Target: 2,4-dihydroxyhept-2-ene-1,7-dioic acid aldolase from Alphaproteobacteria, possibly a single domain of it.

Target sequence: METRLKSSATIPTTEAQRYMVQLCKHFGHKVPATFEGQEGRITFEMGEAAMRASPETLMIISQAADPEGLGRLEQVMASHLKRFAFREPDLAVDWRRGA

Starting nanobody (VHH), numbered sequentially along the chain: QVQLVETGGGLVQAGGSLRLSCVASGGTISTYSMGWFRQAPGKERDFVAGISRNGGNTYYQDSVKGRFTISRDNAKNTVYLQMNSLKPEDTAVYYCKATRFFPDDYLSIYIVWGRGTLVTVSS

Predicted starting complex, target first:
């Protein structure tokens, strides 16, 4: 098992749980993905994304074995979230390494 | 099928240097991202250094920055790890890793690991 590098983003939105469920359902057709209540988890080959939805924010913690895999996971999660959040075209995902 | 073989490990005194090589066969590494990982006894395998397909980006664990240098020679199908100013805590089995991403199947990756080479740094 490899040591995991971490990156986190906190996204302001009142639609956090809906987006979290949508992400888990979308990826769940191809990779292990689960959600329960306000928490979600998606396990990719390159790493893992964990999510927590609150009424005002979606928090995403991405983990991977190396910086390139972590960057790929950040890109995959952010691009899909932005696609699902088409009614919020100004939604930004700002990752902080070292979470 | 790409196969990876690491060489260059051995016993070295603290402060010394070693150069590890990872030679690939059965395919070219030109489309692969390459990396070095290490595993000390009883510990998880840790990322050490990585290099992009074209060599434009390199990445290092904080504890090795300034001491270790990753490089690649795609023409020789080889990746190197130059390890300088070695410390006893660098003692580990070092593994080479190749990773290929597929543009049309963004969830799929292909990972190849080498068999490892032992580096022992004595005090």
């Amino acid at each position: 098992m490899e040591t995991r590098l971490k990156s986190s983003a906190t996204i302001p939105t009142t639609e956090a749980q809906r987006y979290m469920v949508q992400l888990c359902k979308h990826f769940g057709h191809k990779v292990p993905a689960t959600f329960e209540g306000q928490e979600g988890r998606i396990t990719f080959e390159m790493g893992e994304a964990a999510m927590r939805a609150s009424p005002e924010t979606l928090m995403i913690i991405s983990q991977a074995a190396d910086p390139e895999g972590l960057g790929r996971l950040e890109q995959v999660m952010a691009s899909h979230l932005k696609r699902f959040a088409f009614r919020e075209p100004d939604l930004a995902v700002d990752w902080r390494r070292g979470a | 099928q790409v196969q990876l073989v690491e060489t260059g490990g051995g016993l070295v005194q603290a402060g010394g240097s070693l150069r590890l090589s990872c030679v690939a066969s059965g395919g070219t590494i030109s489309t692969y991202s390459m990396g070095w990982f290490r595993q000390a006894p009883g510990k998880e395998r840790d990322f050490v250094a990585g290099i992009s397909r074209n060599g434009g980006n390199t990445y290092y664990q904080d504890s090795v920055k300034g001491r270790f240098t990753i490089s690649r020679d795609n023409a020789k199908n080889t990746v190197y790890l130059q390890m300088n100013s070695l410390k006893p805590e660098d003692t580990a089995v070092y593994y080479c890793k190749a990773t290929r991403f597929f543009p049309d199947d963004y969830l799929s990756i292909y990972i190849v690991w080498g068999r490892g080479t032992l580096v022992t740094v004595s005090s």

All structures and effects on binding here come from computation, so they are plausible estimates and not measurements.

## Variant 1

The starting nanobody is the first parent. What does Ser33→Asn in its CDR1 do?

Prediction: The modelled interaction gets weaker. The parent's Ser33 hydrogen-bonds to target Glu68, while the variant has no reliable placement on the target. Asparagine can also donate a hydrogen bond, but its longer reach may not suit the spacing.

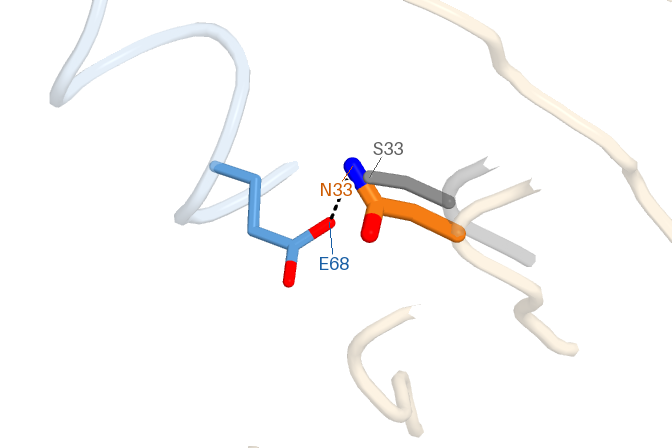
Ser33→Asn beside target Glu68, with the old side chain gray, the new one orange and target residues blue. Only one of the repeated predictions is pictured each time, with dashes for its possible hydrogen bonds; the text counts only contacts that most of the models share.

## Variant 2

What follows from Ile109→Leu in CDR3?

Prediction: Binding is predicted to be greatly reduced. Ile109 lies against target Glu45 and Met46, and its backbone hydrogen-bonds to Glu45. Leucine only moves a branch point, yet the complex becomes uncertain. The contacts do not explain so large an effect.

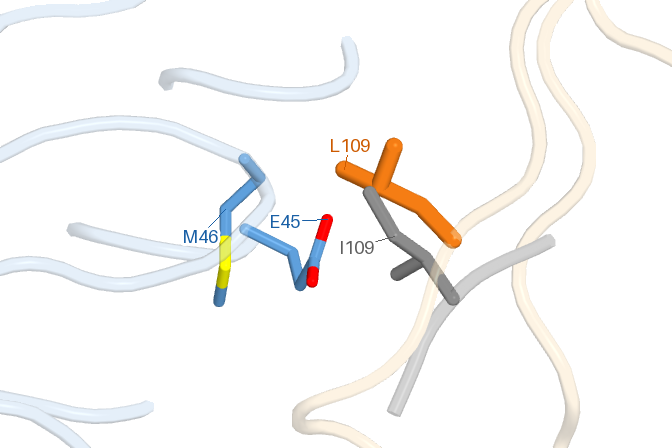
Ile109→Leu with target Glu45 and Met46.

## Variant 3

How does Ser33→Gly + Tyr106→Phe + Ile109→Thr, spanning CDR1 and CDR3, compare with the parent?

Prediction: Predicted affinity decreases sharply, and no dependable pose emerges. The parent's Tyr106 rests on target Phe27, Val76 and His80 and hydrogen-bonds to His80. The edits remove the hydroxyls at binder positions 33 and 106 and make 109 more polar, so any of them could contribute.

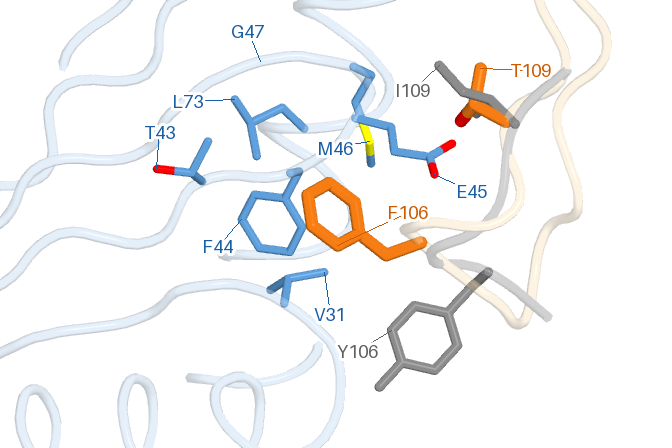
Tyr106→Phe and Ile109→Thr overlaid on the parent's pose, near target Val31, Phe44, Glu45, Met46 and Leu73.

## Variant 4

What happens with Tyr59→Phe in CDR2 + Tyr106→Arg in CDR3?

Prediction: The modelled interaction gets much weaker, with its geometry unresolved. Phenylalanine keeps the ring that Tyr59 sets against target Pro67. Arginine brings a flexible, charged chain to the largely nonpolar patch under Tyr106, making it the likelier cause, though neither edit is isolated.

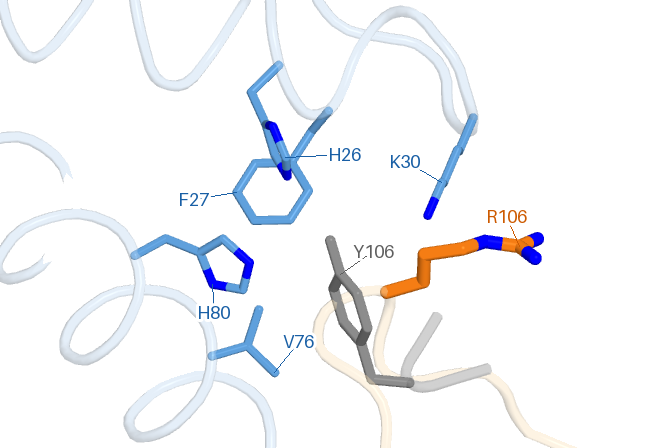
Tyr106→Arg overlaid on the parent's pose, with target His26, Phe27, Lys30, Val76 and His80.

## Variant 5

What is the effect of Tyr59→Trp in CDR2, joined by Ile109→Leu + Tyr110→Ile in CDR3?

Prediction: Predicted affinity increases greatly, and this variant becomes the parent. Trp59 keeps the contact with target Pro67, and its larger ring also reaches Glu68. Leu109 still lies against target Glu45 and Met46, without the backbone hydrogen bond. Neither residue at binder position 110 makes a lasting contact, and framework Phe37 loses touch with target Asp66.

The wider ring is a plausible source of the gain, but the edits cannot be credited separately. Leu109 was unfavorable alone, so its effect appears to depend on context.

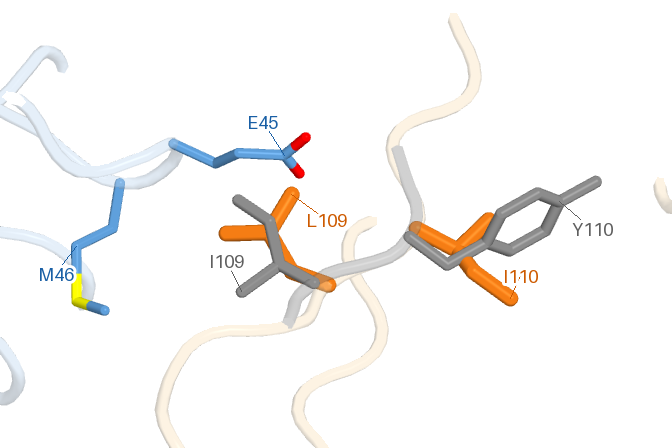
Ile109→Leu and Tyr110→Ile, with target Glu45 and Met46.

## Variant 6

How does the nanobody respond to Trp59→Tyr in CDR2 + Phe102→Leu in CDR3?

Prediction: Predicted binding is strongly reduced, and the placement becomes unreliable. Trp59 covers target Pro67 and Glu68, whereas Phe102 only grazes Arg72. As in variant 2, Tyr59 accompanies Leu109, which suggests that the tryptophan matters, although the edit at 102 could also be responsible.

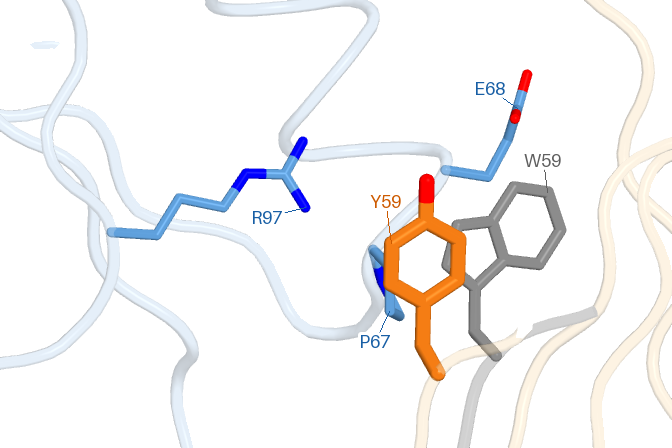
Trp59→Tyr with target Pro67, Glu68 and Arg97.

## Variant 7

What comes of Asn57→Lys in CDR2 + Tyr106→Pro in CDR3?

Prediction: Predicted affinity decreases. Binder position 57 has no consistent target contact before or after. Pro106 merely brushes target Met46 and Val76, giving up the tyrosine's packing and its hydrogen bond to His80. That loss probably outweighs the renewed contact between binder Phe37 and target Asp66.

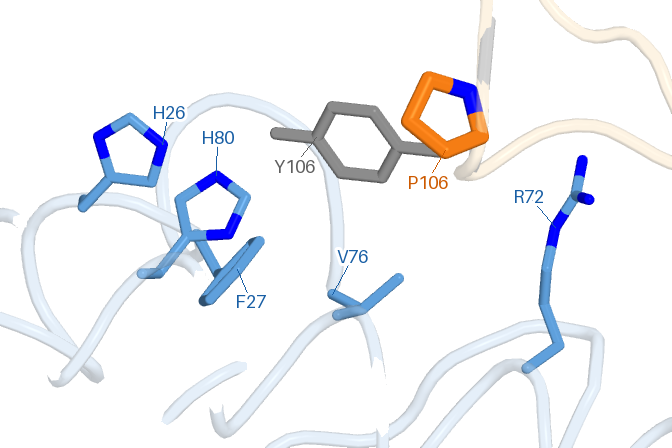
Tyr106→Pro with target His26, Phe27, Arg72, Val76 and His80.

## Variant 8

Where does Ser33→Leu in CDR1 + Phe102→Tyr in CDR3 lead?

Prediction: The modelled interaction gets far weaker, without a settled pose. Leucine's side chain cannot replace serine's hydrogen bond to target Glu68, and it puts nonpolar bulk beside a charge. Tyr102 adds a hydroxyl at a marginal contact with target Arg72, and its share of the effect is unknown.

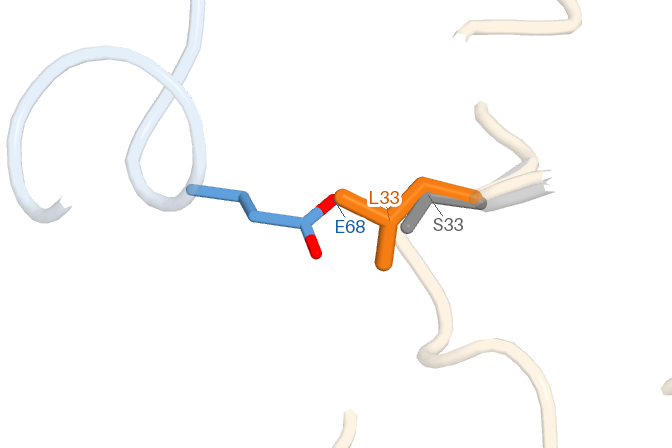
Ser33→Leu overlaid on the parent's pose, beside target Glu68.

## Variant 9

What does the CDR3 pair Phe101→Val + Asp105→Glu do?

Prediction: Predicted affinity decreases steeply, and no trustworthy complex forms in the model. Phe101 lies against target Glu68 and Arg72, and valine may be too short to cover them. Asp105 hardly meets Arg72 and glutamate keeps its charge, but that edit cannot be ruled out.

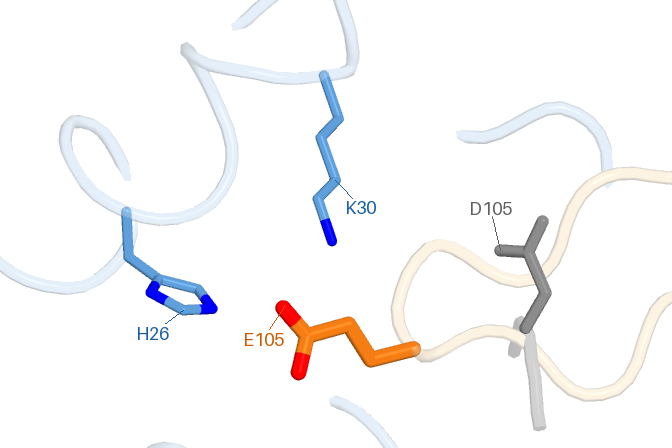
Asp105→Glu overlaid on the parent's pose, with target His26 and Lys30.

## Variant 10

How does Ser33→Thr in CDR1 fare alongside Tyr106→Leu + Leu107→His in CDR3?

Prediction: Binding is predicted to be much reduced, and the pose is uncertain. Threonine adds a methyl near target Glu68, and leucine removes the ring and hydroxyl facing His80. Histidine adds polarity where Leu107 meets target Phe27, Lys30 and Phe44. Their individual costs cannot be separated.

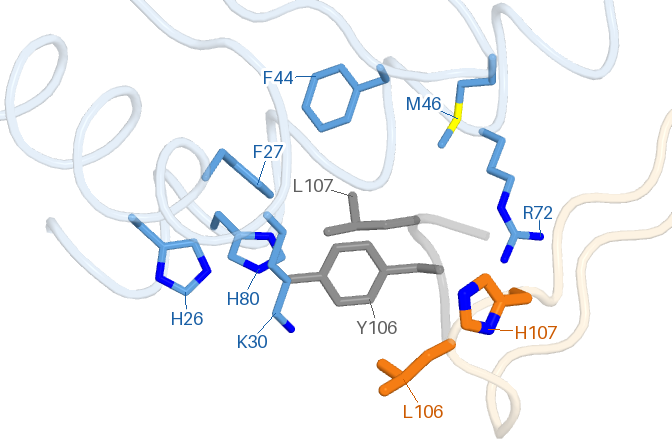
Tyr106→Leu and Leu107→His overlaid on the parent's pose, with target Phe27, Lys30, Phe44 and His80.

## Variant 11

What does Tyr106→Phe do on its own?

Prediction: The modelled interaction gets much weaker, and the nanobody has no clear placement. Phenylalanine retains the ring that meets target Phe27, Val76 and His80 and lacks only the hydroxyl. That group therefore seems important in this parent, plausibly through the hydrogen bond to His80.

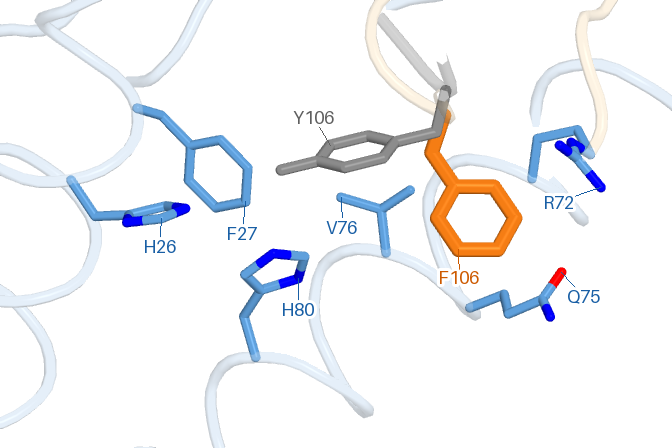
Tyr106→Phe with target His26, Phe27, Arg72, Gln75, Val76 and His80.

## Variant 12

What is the result of Leu107→Val in CDR3?

Prediction: Predicted binding is improved, making this the new parent. Valine keeps contact with target Lys30 and Phe44 and trades Phe27 for Val31. In the binder's framework, Phe37 regains target Asp66 and Glu44 meets target Glu2. A shorter nonpolar side chain may let the whole nanobody settle more comfortably.

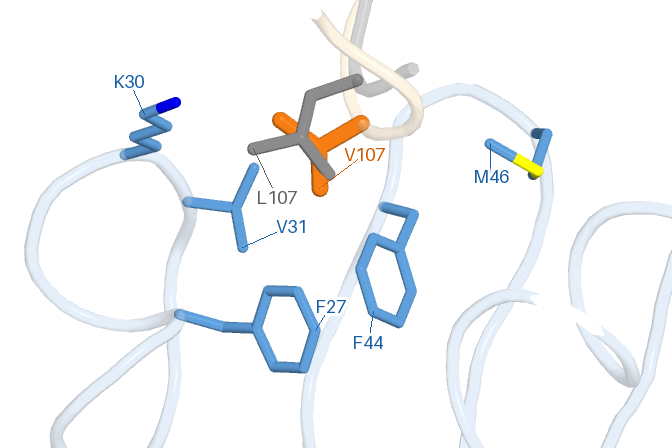
Leu107→Val with target Phe27, Lys30, Val31, Phe44 and Met46.

## Variant 13

What happens with Ile111→Asn in CDR3?

Prediction: Predicted affinity decreases. Ile111 just grazes target Glu45, and asparagine makes no persistent contact. Farther away, target Glu2 loses both its contact with binder Glu44 and a salt bridge with binder Arg45. The isoleucine may act indirectly by supporting the loop's shape.

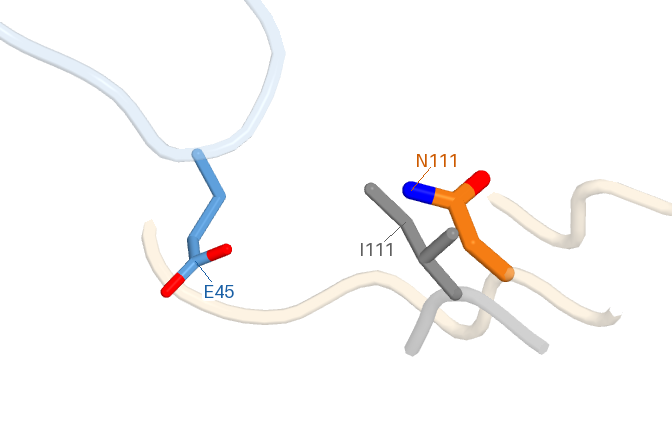
Ile111→Asn near target Glu45.

## Variant 14

How does Phe101→Glu + Tyr106→Trp + Leu109→Asn, all in CDR3, compare?

Prediction: Predicted binding is heavily reduced, with no credible pose. Glu101 replaces a ring with a negative charge close to target Glu68, though Arg72 is also nearby. Trp106 enlarges a residue that in this parent packs only against target Val76. Asn109 turns the contact with target Glu45 and Met46 polar. Any of these could be costly.

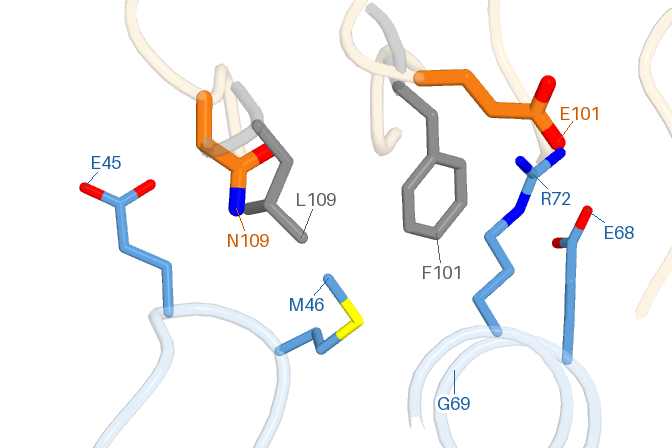
Phe101→Glu and Leu109→Asn overlaid on the parent's pose, with target Glu45, Met46, Glu68, Gly69 and Arg72.

## Variant 15

What follows from Leu109→Ser?

Prediction: The modelled interaction gets far weaker. In this parent, Leu109 packs against target Glu45 and Met46 and makes the backbone hydrogen bond to Glu45, whereas serine only skims Glu45. Binder Arg45 also loses its salt bridge to target Glu2. A new backbone hydrogen bond between binder Phe102 and target Arg72 does not compensate. Nonpolar bulk at 109 probably holds the loop in place.

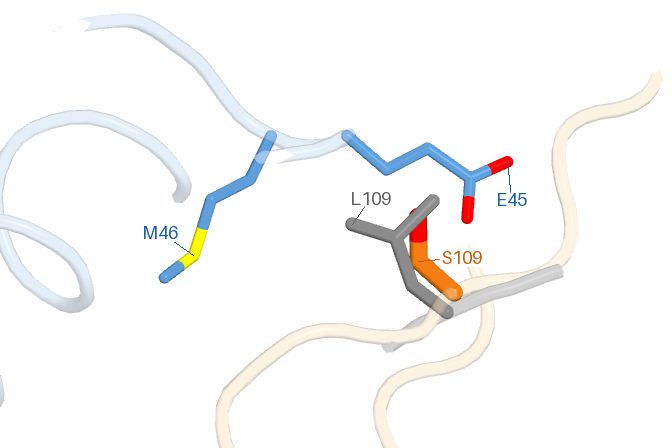
Leu109→Ser with target Glu45 and Met46.

## Variant 16

What is the effect of Ser33→Arg + Leu109→Pro?

Prediction: Predicted affinity decreases markedly, and the arrangement is unresolved. Arginine complements the charge of target Glu68 but may be too long for serine's place. Proline has no backbone NH and restricts the loop, which could disrupt the hydrogen bond and packing at target Glu45.

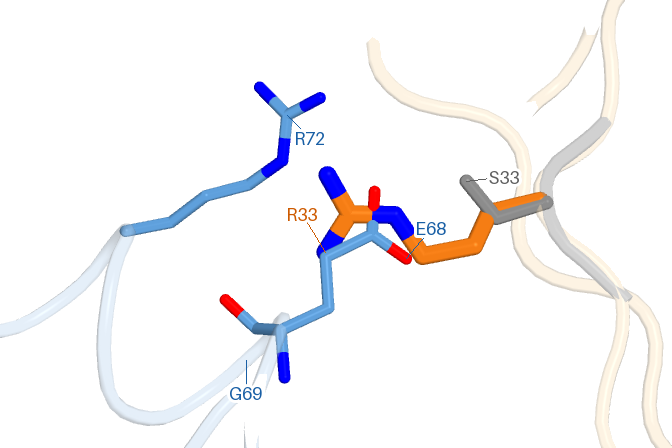
Ser33→Arg overlaid on the parent's pose, with target Glu68, Gly69 and Arg72.

## Variant 17

What does Ser33→His do?

Prediction: Binding is predicted to be greatly reduced, and no reliable pose is found. Histidine could in principle take over the hydrogen bond to target Glu68. Together with the asparagine result, this suggests that the site needs a small side chain as well as a donor.

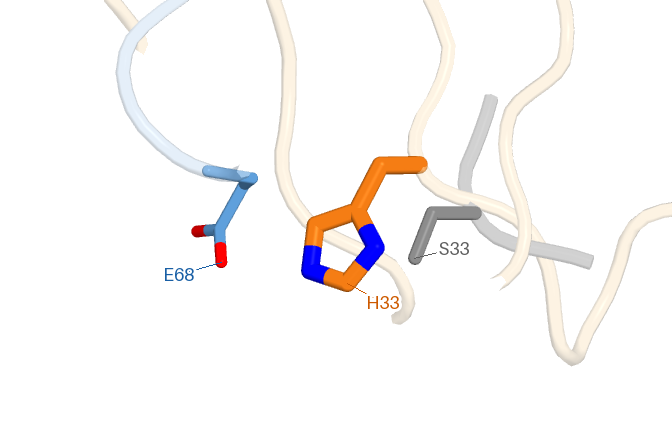
Ser33→His beside target Glu68.

## Variant 18

How does the CDR3 pair Phe101→Tyr + Ser108→Lys fare?

Prediction: The modelled interaction gets stronger, and both edits are kept. Tyr101 preserves the packing on target Glu68 and Arg72 and adds a hydrogen bond to the backbone of Gly69. Ser108 only brushes target Glu45, and Lys108 has no stable contact. Binder Phe37 again loses target Asp66. The added hydrogen bond is the most direct explanation, but neither edit is tested alone.

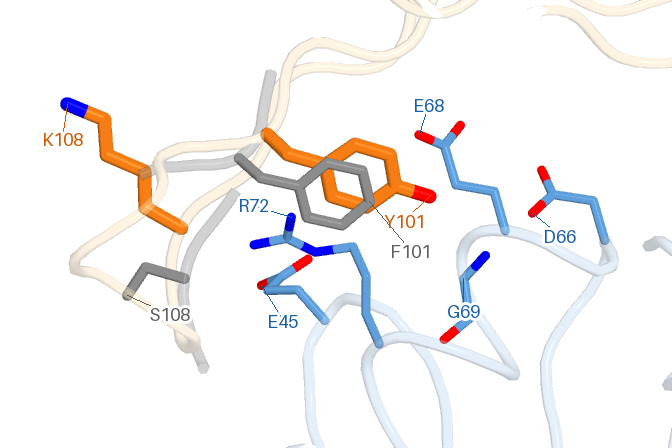
Phe101→Tyr and Ser108→Lys with target Glu45, Asp66, Glu68, Gly69 and Arg72.

## What the predictions favor

Variant 18 is the best design, with a confidently modelled interface and predicted binding far above the start. It carries Tyr59→Trp + Phe101→Tyr + Leu107→Val + Ser108→Lys + Ile109→Leu + Tyr110→Ile.

Final sequence: QVQLVETGGGLVQAGGSLRLSCVASGGTISTYSMGWFRQAPGKERDFVAGISRNGGNTWYQDSVKGRFTISRDNAKNTVYLQMNSLKPEDTAVYYCKATRYFPDDYVKLIIVWGRGTLVTVSS

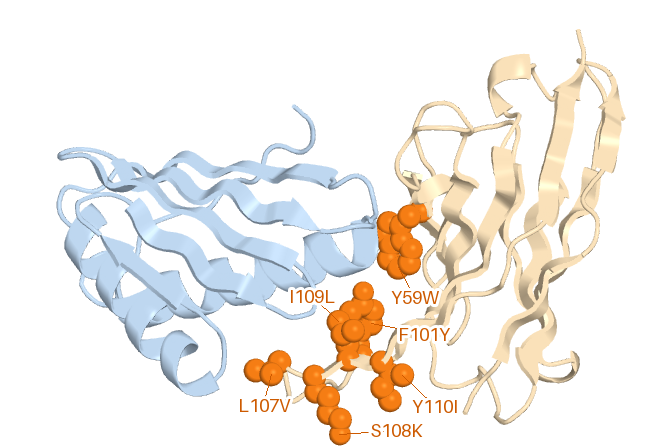
The final complex, with the target pale blue, the binder pale orange and side chains that differ from the start as orange spheres.

Around target Pro67, Glu68, Gly69 and Arg72, the predictions favor a small serine donor at binder position 33 and aromatic rings at 59 and 101. Trp59 and Tyr101 do best, though each arrives with other edits.

In CDR3, they favor tyrosine at 106, which finally rests on target Phe27, Phe44 and Val76, without its earlier hydrogen bond to His80. Position 107 suits a compact nonpolar valine against target Lys30 and Val31. Position 109 needs a larger nonpolar side chain against target Glu45 and Met46, with the choice of leucine or isoleucine depending on context.

Unedited binder residues supply the rest, so alternatives there are untested. Arg45 and Asp46 hydrogen-bond to the target's N-terminal stretch, Arg45 and Lys97 form salt bridges with target Glu2 and Asp66 respectively, and Phe37, Phe47 and Trp113 add packing.

The predictions argue against enlarging binder Ser33, removing the hydroxyl or ring of Tyr106, and putting small or polar residues at 109 or asparagine at 111.